Fitting a nanobody to a helical surface of GreAB

A surface that mixes apolar and charged side chains poses a double problem: a binder must cover the apolar patches without leaving charges buried and unpaired. The site considered here, on transcription elongation factor GreAB from Alteromonadales, is largely helical, with alanines, leucines and a phenylalanine set among glutamates and arginines. All structures and binding effects described are computed, so however plausible, they remain predictions.

The target sequence is: MKKQPEIIISTADLAELEFQIARIKQPDESIKALEDELARATIVSVKSIPSNVVTIDSQVTFKVSGSGRTFTKTLCLPSCMDKYDDSISIFAPIGSAIIGLSKGQSIEWKIQGVQQSVEIVNVNKNPLR

The starting nanobody is: QVQLVESGGGLVQAGGSLRLSCAASGRTDNIVIMGWFRQAPGKEREIVGAIILETDKTYYADSVRGRVTISRDYAQNTVYLQMNSLKPEDTAVYYCAALPLKDLRRGVDEGSYRYWGQGTQVTVSS

Computed backbone of the complex, before any changes:
Amino acid sequence: MKKQPEIIISTADLAELEFQIARIKQPDESIKALEDELARATIVSVKSIPSNVVTIDSQVTFKVSGSGRTFTKTLCLPSCMDKYDDSISIFAPIGSAIIGLSKGQSIEWKIQGVQQSVEIVNVNKNPLR
Amino acid sequence: QVQLVESGGGLVQAGGSLRLSCAASGRTDNIVIMGWFRQAPGKEREIVGAIILETDKTYYADSVRGRVTISRDYAQNTVYLQMNSLKPEDTAVYYCAALPLKDLRRGVDEGSYRYWGQGTQVTVSS
């Protein structure tokens, strides 16, 4: 099992995620992995969160090693999927895998038996502009 | 080392409104979430809602969604629960609770709240 990088999360995002997770009666493997990452995350205040860290409501450009393609998505809560044109749920497998990562960090991500790497290329905290 | 004191409970007719207050004192600088809970006779205590103090974002249980609002007063170090359109089933003892940063990693369920007030009774008559 490969080691995931330590994530950085704001107090507000951590509280938000914990409230959402508490509503899930039968969490799947990605939710359980997210809980484990949250348990060992570096927690900072909202004002102290670095601009290059993936947060709820941030627009993230990431690169997947298998296809070599880049994607740009805005992480949001499931209840707010209409908030952005490029919304992706924080609880979708990729969303839960990248929250709290910094620009330049990569994670190992397994899809249908194929091991892939996902690299954070850019983070934008003002996706509406 | 955090003391919480609820006030504002009482008797109100169905359809009425009531505002509960929770005054916090002591070493409150590490508190990240304030929650309101309630316990009706013969039932388990349940969350009513919560507020994240840093951002004022709020969360509400489905049973009260649209009828309650949590707000705060920084100057008075006080959190409020405004309840409208009250129903007899809202009758309960209402508790204010505080969740410090060190407990947030364990989640936001009732067991993660370290500090509790003594409760205030709300009775809704038909």

Residues are numbered sequentially along each chain, not by an antibody scheme. Each trial makes one or more replacements in the best binder so far, called the incumbent.

The first trial changes Ile33 to Val in CDR1, and Asp109 to Glu and Glu110 to Thr in CDR3. Ile33 rests on the target's Ala15 and Phe19, while the other two have no lasting contact. Predicted affinity stays about the same, and the starting design remains the incumbent. Val33 keeps Phe19 but loses Ala15, Glu109 grazes the target's Ala22, and Thr110 makes no steady contact.

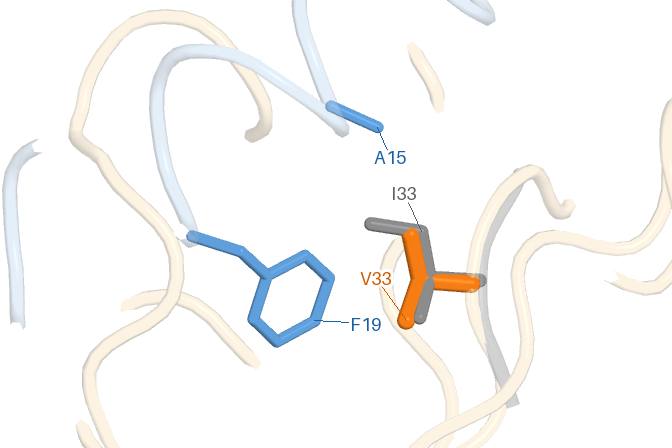
Ile33 to Val beside the target's Ala15 and Phe19, with the old side chain gray, the new one orange and target residues blue. In every panel, a dashed line is a polar contact in that particular model; the text counts only contacts that most of the models share.

The second trial changes Ile52 to Val in CDR2, where the isoleucine packs against the target's Ala12 and Ala15. This is predicted to make a better binder, and the variant becomes the incumbent. Val52 only brushes Ala15, the binder's Ile33 leaves that alanine, and its Arg105 picks up the target's Ala39. These contacts do not readily explain the gain, though a smaller side chain may let the surfaces settle more comfortably.

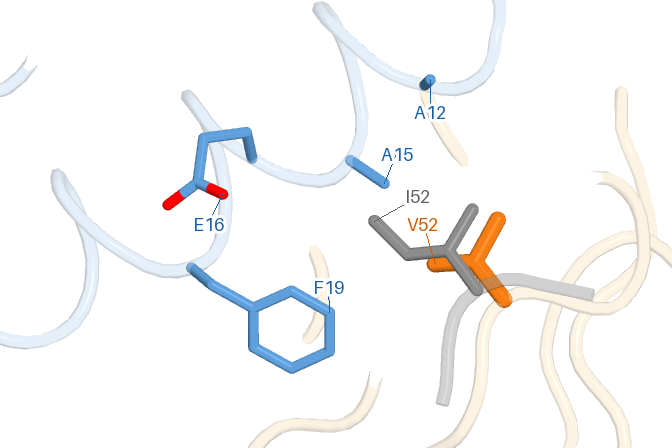
Ile52 to Val with the target's Ala12, Ala15, Glu16 and Phe19.

The third trial changes Tyr59 to Met in CDR2. The tyrosine lies against the target's Glu16 and Phe19 and hydrogen-bonds to the glutamate. The computed effect on binding is unfavorable, and the incumbent stands. Met59 touches both residues but lacks the hydrogen bond, and the binder's Ile33 and Ala50 lose Phe19. In this setting, small packing gains elsewhere apparently fail to cover those losses.

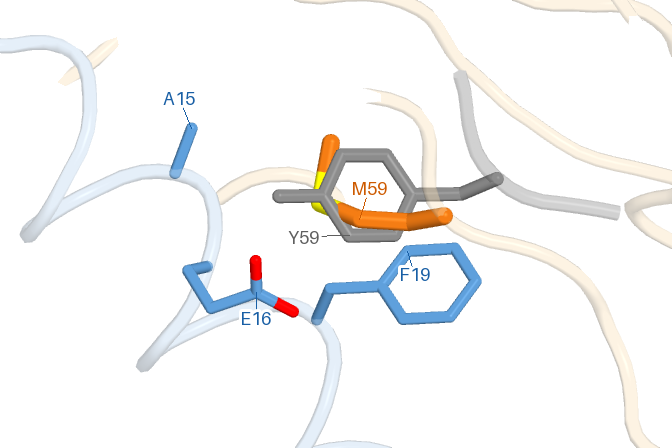
Tyr59 to Met with the target's Ala15, Glu16 and Phe19.

The fourth trial changes Thr55 to Ile and Lys57 to Asp in CDR2, and Ser112 to Ala in CDR3. Thr55 skims the target's Ala12 and Val46, Lys57 forms a salt bridge with its Glu16, and Ser112 has no steady partner. Predicted affinity goes down, so the variant is set aside. Ile55 packs against Ala12, but Asp57 puts a negative charge beside Glu16. Turning attraction into repulsion is the likeliest cause, although it is not tested alone.

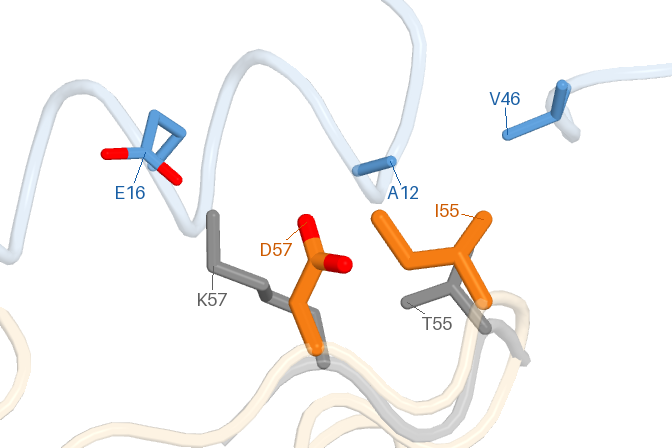
Thr55 to Ile and Lys57 to Asp with the target's Ala12, Glu16 and Val46.

The fifth trial changes only Asp109 to Glu, at a position with no steady hold on the target. The binder is predicted to be essentially unchanged, and the incumbent stays. The added methylene brings the side chain just within reach of the target's Ala22, probably too light a touch to matter.

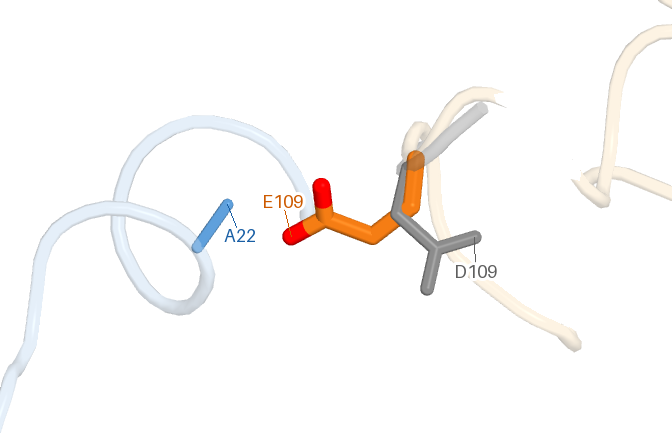
Asp109 to Glu with the target's Ala22.

The sixth trial changes Tyr59 to Glu, Arg105 to His and Val108 to Leu. Tyr59 holds the target's Glu16 and Phe19, and Val108 meets its Glu18 and Phe19. Arg105, in CDR3, hydrogen-bonds to the target backbone at Ala39 and Ala41 and lies along Ala39 and Ile43. The modelled effect is strongly unfavorable, and nothing is kept. No reliable binding geometry emerges, so the cause is uncertain. Glu59 might be repelled by Glu16, and histidine might be too short to reach the backbone.

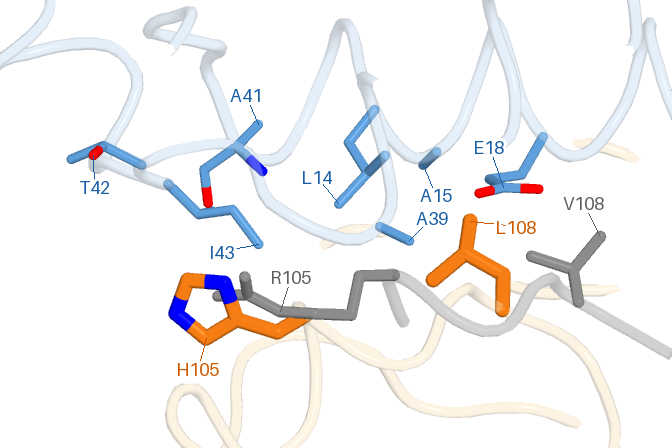
Arg105 to His and Val108 to Leu with target residues including Glu18, Ala39, Ala41 and Ile43.

The seventh trial changes Lys57 to His, Gly107 to Asp and Val108 to Pro. Lys57 pairs with the target's Glu16, Gly107 lightly touches its Glu18, and Val108 packs against Glu18 and Phe19. Predicted affinity falls sharply, leaving the incumbent in place. The complex cannot be modelled with confidence. A weakened salt bridge, a new acid near Glu18 and a proline constraining CDR3 are all possible causes.

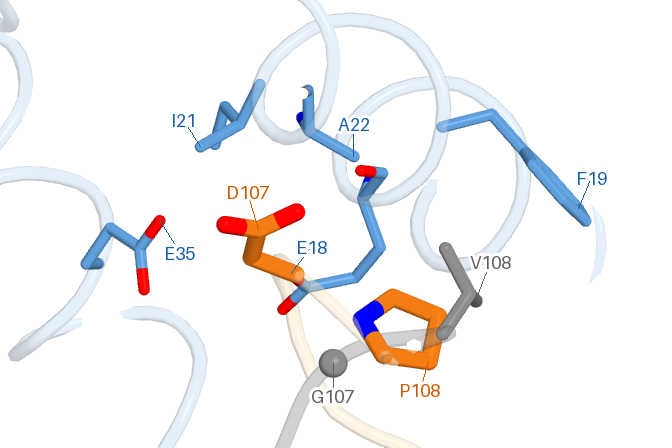
Val108 to Pro and Gly107 to Asp, overlaid on the earlier design's pose, with target residues including Glu18, Phe19 and Ala22.

The eighth trial changes Glu54 to Asp in CDR2, Tyr59 to Phe and Val108 to Met. Glu54 lies against the target's Ser45 and Val46 and hydrogen-bonds to the Val46 backbone, while Tyr59 and Val108 flank its Phe19. The result is predicted to be a much poorer binder and is discarded. Asp54 keeps the backbone bond and adds one to the target's Thr11, but loses its packing. Phe59 cannot hydrogen-bond to the target's Glu16, and Met108 moves to its Ala15. The binder's Ile33 and Ala50 also leave Phe19, so poorer coverage of that ring may contribute.

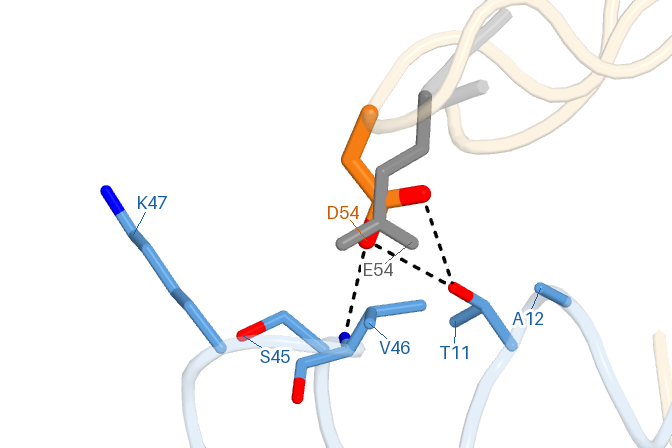
Glu54 to Asp with the target's Thr11, Ala12, Ser45, Val46 and Lys47.

The ninth trial changes Tyr59 to Leu, Leu101 to Ile and Gly107 to Arg. Tyr59 engages the target's Glu16 and Phe19, Leu101 in CDR3 touches its Ile43, and Gly107 grazes its Glu18. The computed effect is very unfavorable, and the incumbent holds. Leu59 keeps the packing without the hydrogen bond, Ile101 meets the target's Thr11 instead of Ile43, and Arg107 forms a salt bridge with its Glu35. The new ion pair apparently cannot offset the disturbance, which includes the binder's Ile33 and Ala50 slipping off Phe19.

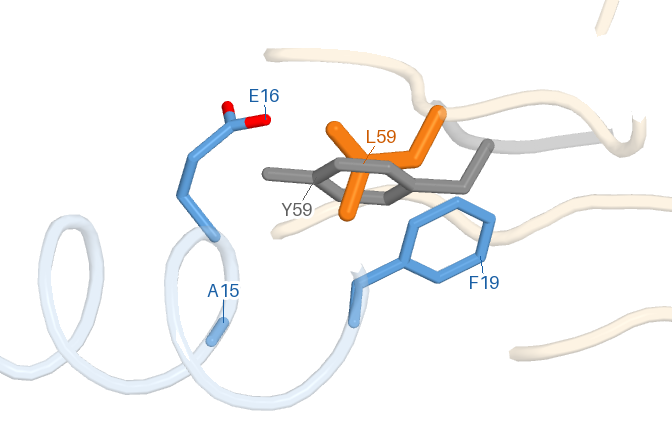
Tyr59 to Leu with the target's Ala15, Glu16 and Phe19.

The tenth trial changes Ala50 to Gln in CDR2, and Leu104 to Asp and Tyr113 to Val in CDR3. Ala50 packs against the target's Phe19, Tyr113 brushes it, and Leu104 covers its Leu14 and Ala15. Predicted affinity drops steeply, and the variant is dropped. The binder shifts position, Asp104 finds no steady partner, and Gln50 and Val113 make only glancing contacts. The binder's Lys57 and Tyr59 lose their bonds to the target's Glu16. Polar groups at two apolar contacts plausibly drive the displacement.

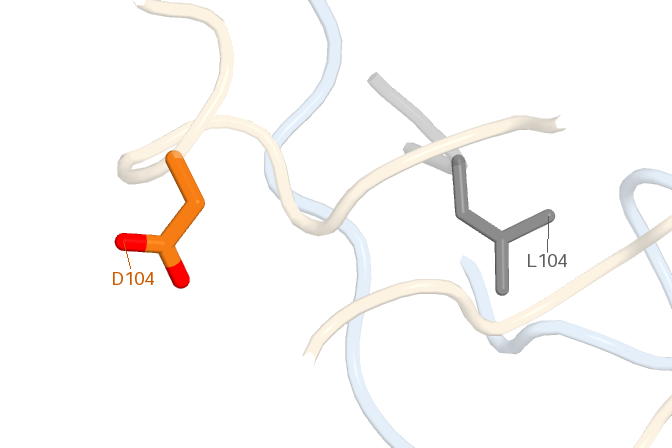
Leu104 to Asp, with the old binder overlaid on the new pose and no target residue near enough to draw.

The eleventh trial changes Thr55 to Leu, Tyr59 to Arg and Leu104 to Lys. Thr55 skims the target's Ala12 and Val46, Tyr59 holds its Glu16 and Phe19, and Leu104 covers its Leu14 and Ala15. The variant is predicted to bind far more weakly and is not kept. It has no dependable modelled pose. The replacements cannot be separated, but a charge at position 104 again seems ill suited to the apolar patch.

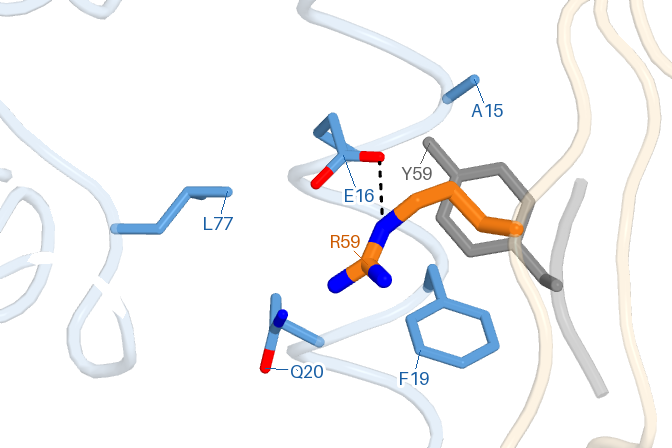
Tyr59 to Arg with target residues including Ala15, Glu16 and Phe19.

The twelfth trial changes Thr55 to Ile, Tyr59 to Met and Asp109 to Glu. Thr55 only skims the target's Ala12 and Val46, Tyr59 holds its Glu16 and Phe19, and Asp109 has no steady contact. The predicted effect is favorable, and all three pass into a new incumbent. Ile55 packs against Ala12 and Val46, Met59 extends to the target's Ala15, and Glu109 lies on its Ala22 and forms a salt bridge with its Arg23, which the binder's Asp62 gives up. The framework's Ile47 takes over from Ile33 and Ala50 at Phe19, and the binder's Glu54 gains a hydrogen bond to the backbone of the target's Lys47. Alone, Met59 is predicted to hurt and Glu109 to do little, so the gain may come from Ile55 or from the three settling together.

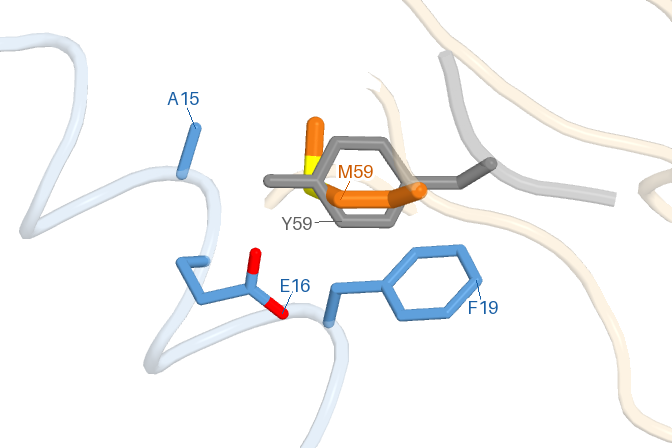
Tyr59 to Met with the target's Ala15, Glu16 and Phe19.

The thirteenth trial changes Ile55 to Leu, Leu104 to Ile and Gly107 to Asn. Ile55 covers the target's Ala12 and Val46, Leu104 now lies on its Thr11 and Leu14, and Gly107 grazes its Glu18. Predicted affinity goes far down, so the incumbent remains. Leu55 and Ile104 keep their partners, and Ile104 adds the target's Ile43. Asn107 has no steady contact, however, and the binder's Glu109 loses both Ala22 and Arg23. Altered branching at 104 or the loss of glycine may reshape CDR3.

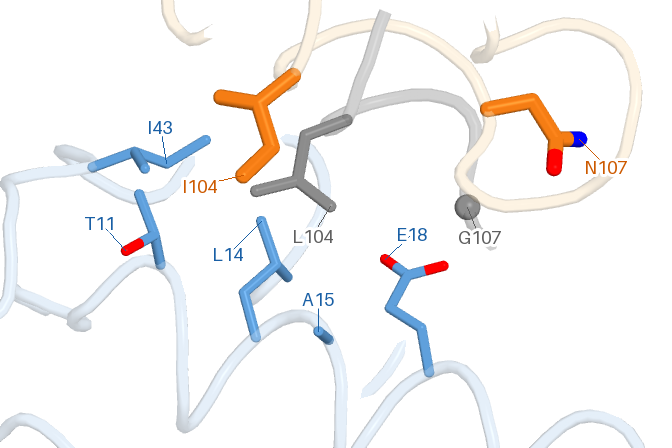
Leu104 to Ile and Gly107 to Asn with the target's Thr11, Leu14, Ala15, Glu18 and Ile43.

The fourteenth trial changes Val52 to Asp, Met59 to Tyr and Arg105 to Tyr. Val52 packs against the target's Ala12, Met59 spans its Ala15, Glu16 and Phe19, and Arg105 bonds to its backbone at Ala39 and Ala41. A much poorer binder is predicted, and the variant is set aside. Tyr59 regains its hydrogen bond to Glu16, but Asp52 makes only faint contacts, and Tyr105 rests on Ala39 without the backbone bonds. Losing those bonds and placing a charge near the target's alanines are both likely costs.

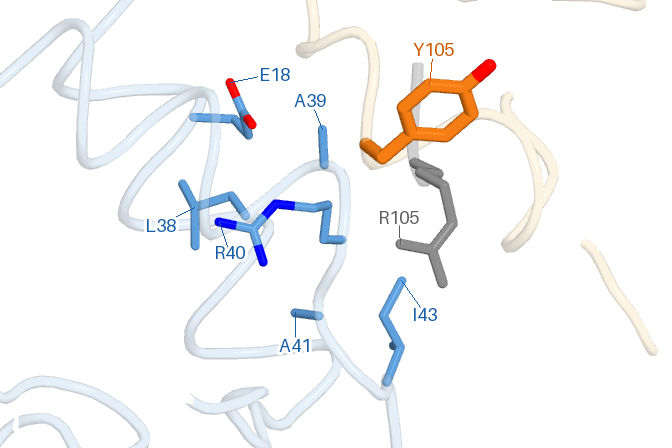
Arg105 to Tyr with target residues including Leu38, Ala39, Ala41 and Ile43.

The fifteenth trial changes Ile33 to Val, Asp56 to Gly in CDR2 and Pro100 to Leu in CDR3. Ile33 by now just brushes the target's Ala15, and the other two have no steady contact. The computed effect is favorable, and this variant becomes the incumbent. None of the new residues gains a partner, but the binder's Arg105 adds a hydrogen bond to the backbone of the target's Leu38. The benefit may be indirect, since adding a glycine and removing a proline both give loops more freedom.

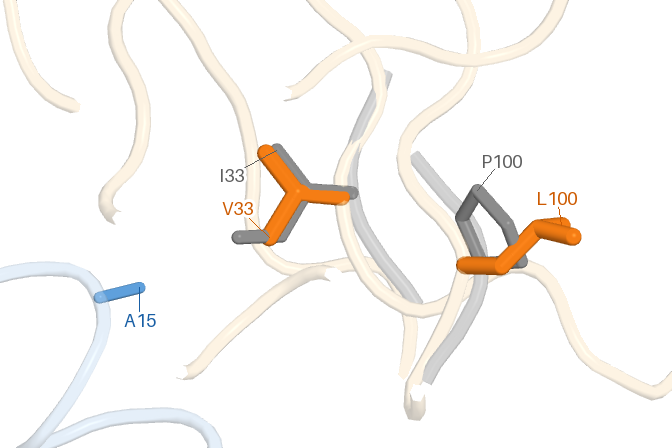
Ile33 to Val and Pro100 to Leu with the target's Ala15.

The sixteenth trial changes Val108 to Leu, where the valine packs against the target's Ala15, Glu18 and Phe19. Predicted affinity holds roughly level, and the valine stays. Leu108 loses Glu18 but keeps Ala15 and Phe19, suggesting that these apolar contacts matter more and that either side chain can supply them.

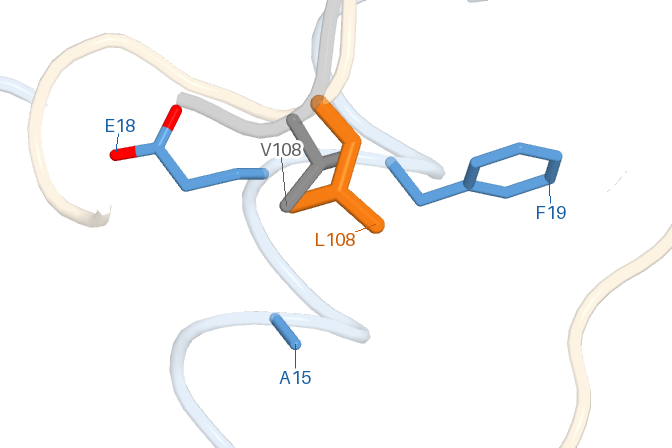
Val108 to Leu with the target's Ala15, Glu18 and Phe19.

The seventeenth trial changes Arg105 to Gln. The arginine hydrogen-bonds to the target backbone at Leu38, Ala39 and Ala41 and packs against Ala39 and Ile43. Binding is predicted to be about unchanged, and the incumbent keeps its arginine. Gln105 preserves the backbone bonds and the Ile43 contact. The position therefore seems to need a well-placed hydrogen-bond donor more than a positive charge.

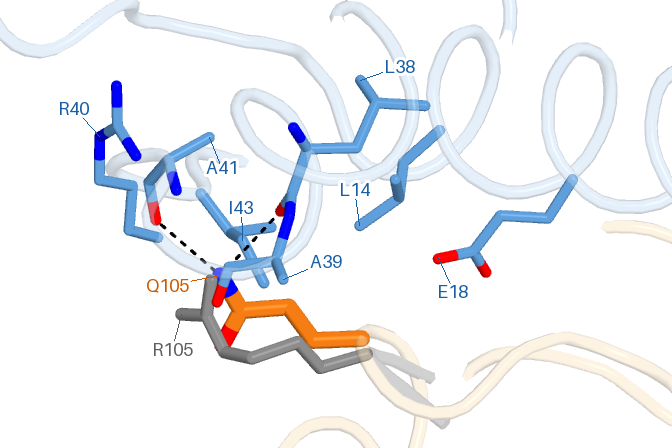
Arg105 to Gln with target residues including Leu38, Ala39, Ala41 and Ile43.

The eighteenth trial changes Val52 to Ile, Met59 to Leu and Gly107 to Arg. Val52 sits on the target's Ala12, Met59 spans its Ala15, Glu16 and Phe19, and Gly107 grazes its Glu18. The modelled effect is strongly unfavorable, and the incumbent stands. Ile52 widens its contacts, and Arg107 reaches the target's Ile21, Ala22 and Glu35, but Leu59 keeps only Phe19. The binder's Glu54 loses the target's Ser45 and Lys47, and its Leu104 loses Thr11. The new contacts may come at the expense of the overall fit.

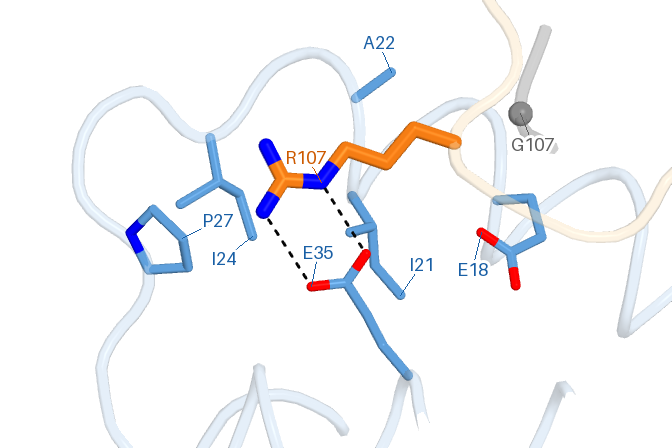
Gly107 to Arg, with the old binder overlaid on the new pose, beside target residues including Glu18, Ile21, Ala22 and Glu35.

The best design is thus that of the fifteenth trial, carrying Val33, Val52, Ile55, Gly56, Met59, Leu100 and Glu109. It is predicted to bind far better than the starting nanobody, through a confidently modelled interface.

Its sequence is: QVQLVESGGGLVQAGGSLRLSCAASGRTDNIVVMGWFRQAPGKEREIVGAIVLEIGKTMYADSVRGRVTISRDYAQNTVYLQMNSLKPEDTAVYYCAALLLKDLRRGVEEGSYRYWGQGTQVTVSS

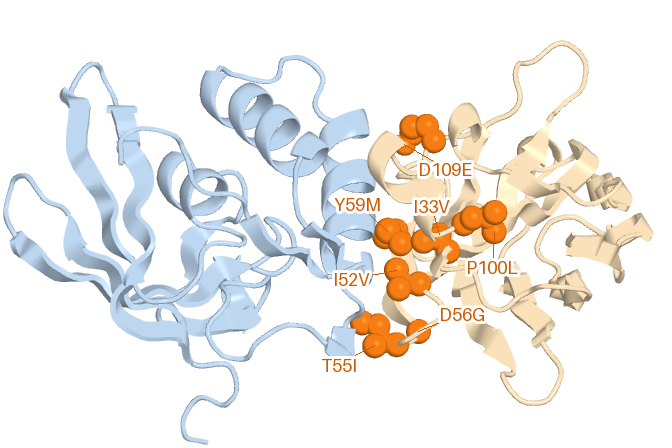
The final complex, with the target pale blue, the binder pale orange and side chains that differ from the start as orange spheres.

The predictions favor apolar cover for the target's helical face from Thr11 to Phe19. In the binder, this means a compact Val52 and an Ile55 at the target's Ala12, Leu104 over its Leu14 and Ala15, and Ile47, Met59 and Val108 or Leu108 around its Phe19. Methionine at 59 is favored only in company with Ile55 and Glu109; without them, tyrosine does better.

Around this core, the predictions favor matched polar partners. The binder's Lys57 pairs with the target's Glu16, and its Glu109 with the target's Arg23. Its Glu54 bonds to the target backbone at Val46 and Lys47, and a long donor at 105, arginine or glutamine, bonds to the backbone at Leu38, Ala39 and Ala41.

They disfavor designs with a charge at binder position 52, 59 or 104, an acid at 57, a ring at 105, or anything tried in place of Gly107. These warnings all come from combined replacements, so individual blame is uncertain. On this surface, the models favor preserving the fit of the apolar core and backbone hydrogen bonds over simply adding contacts.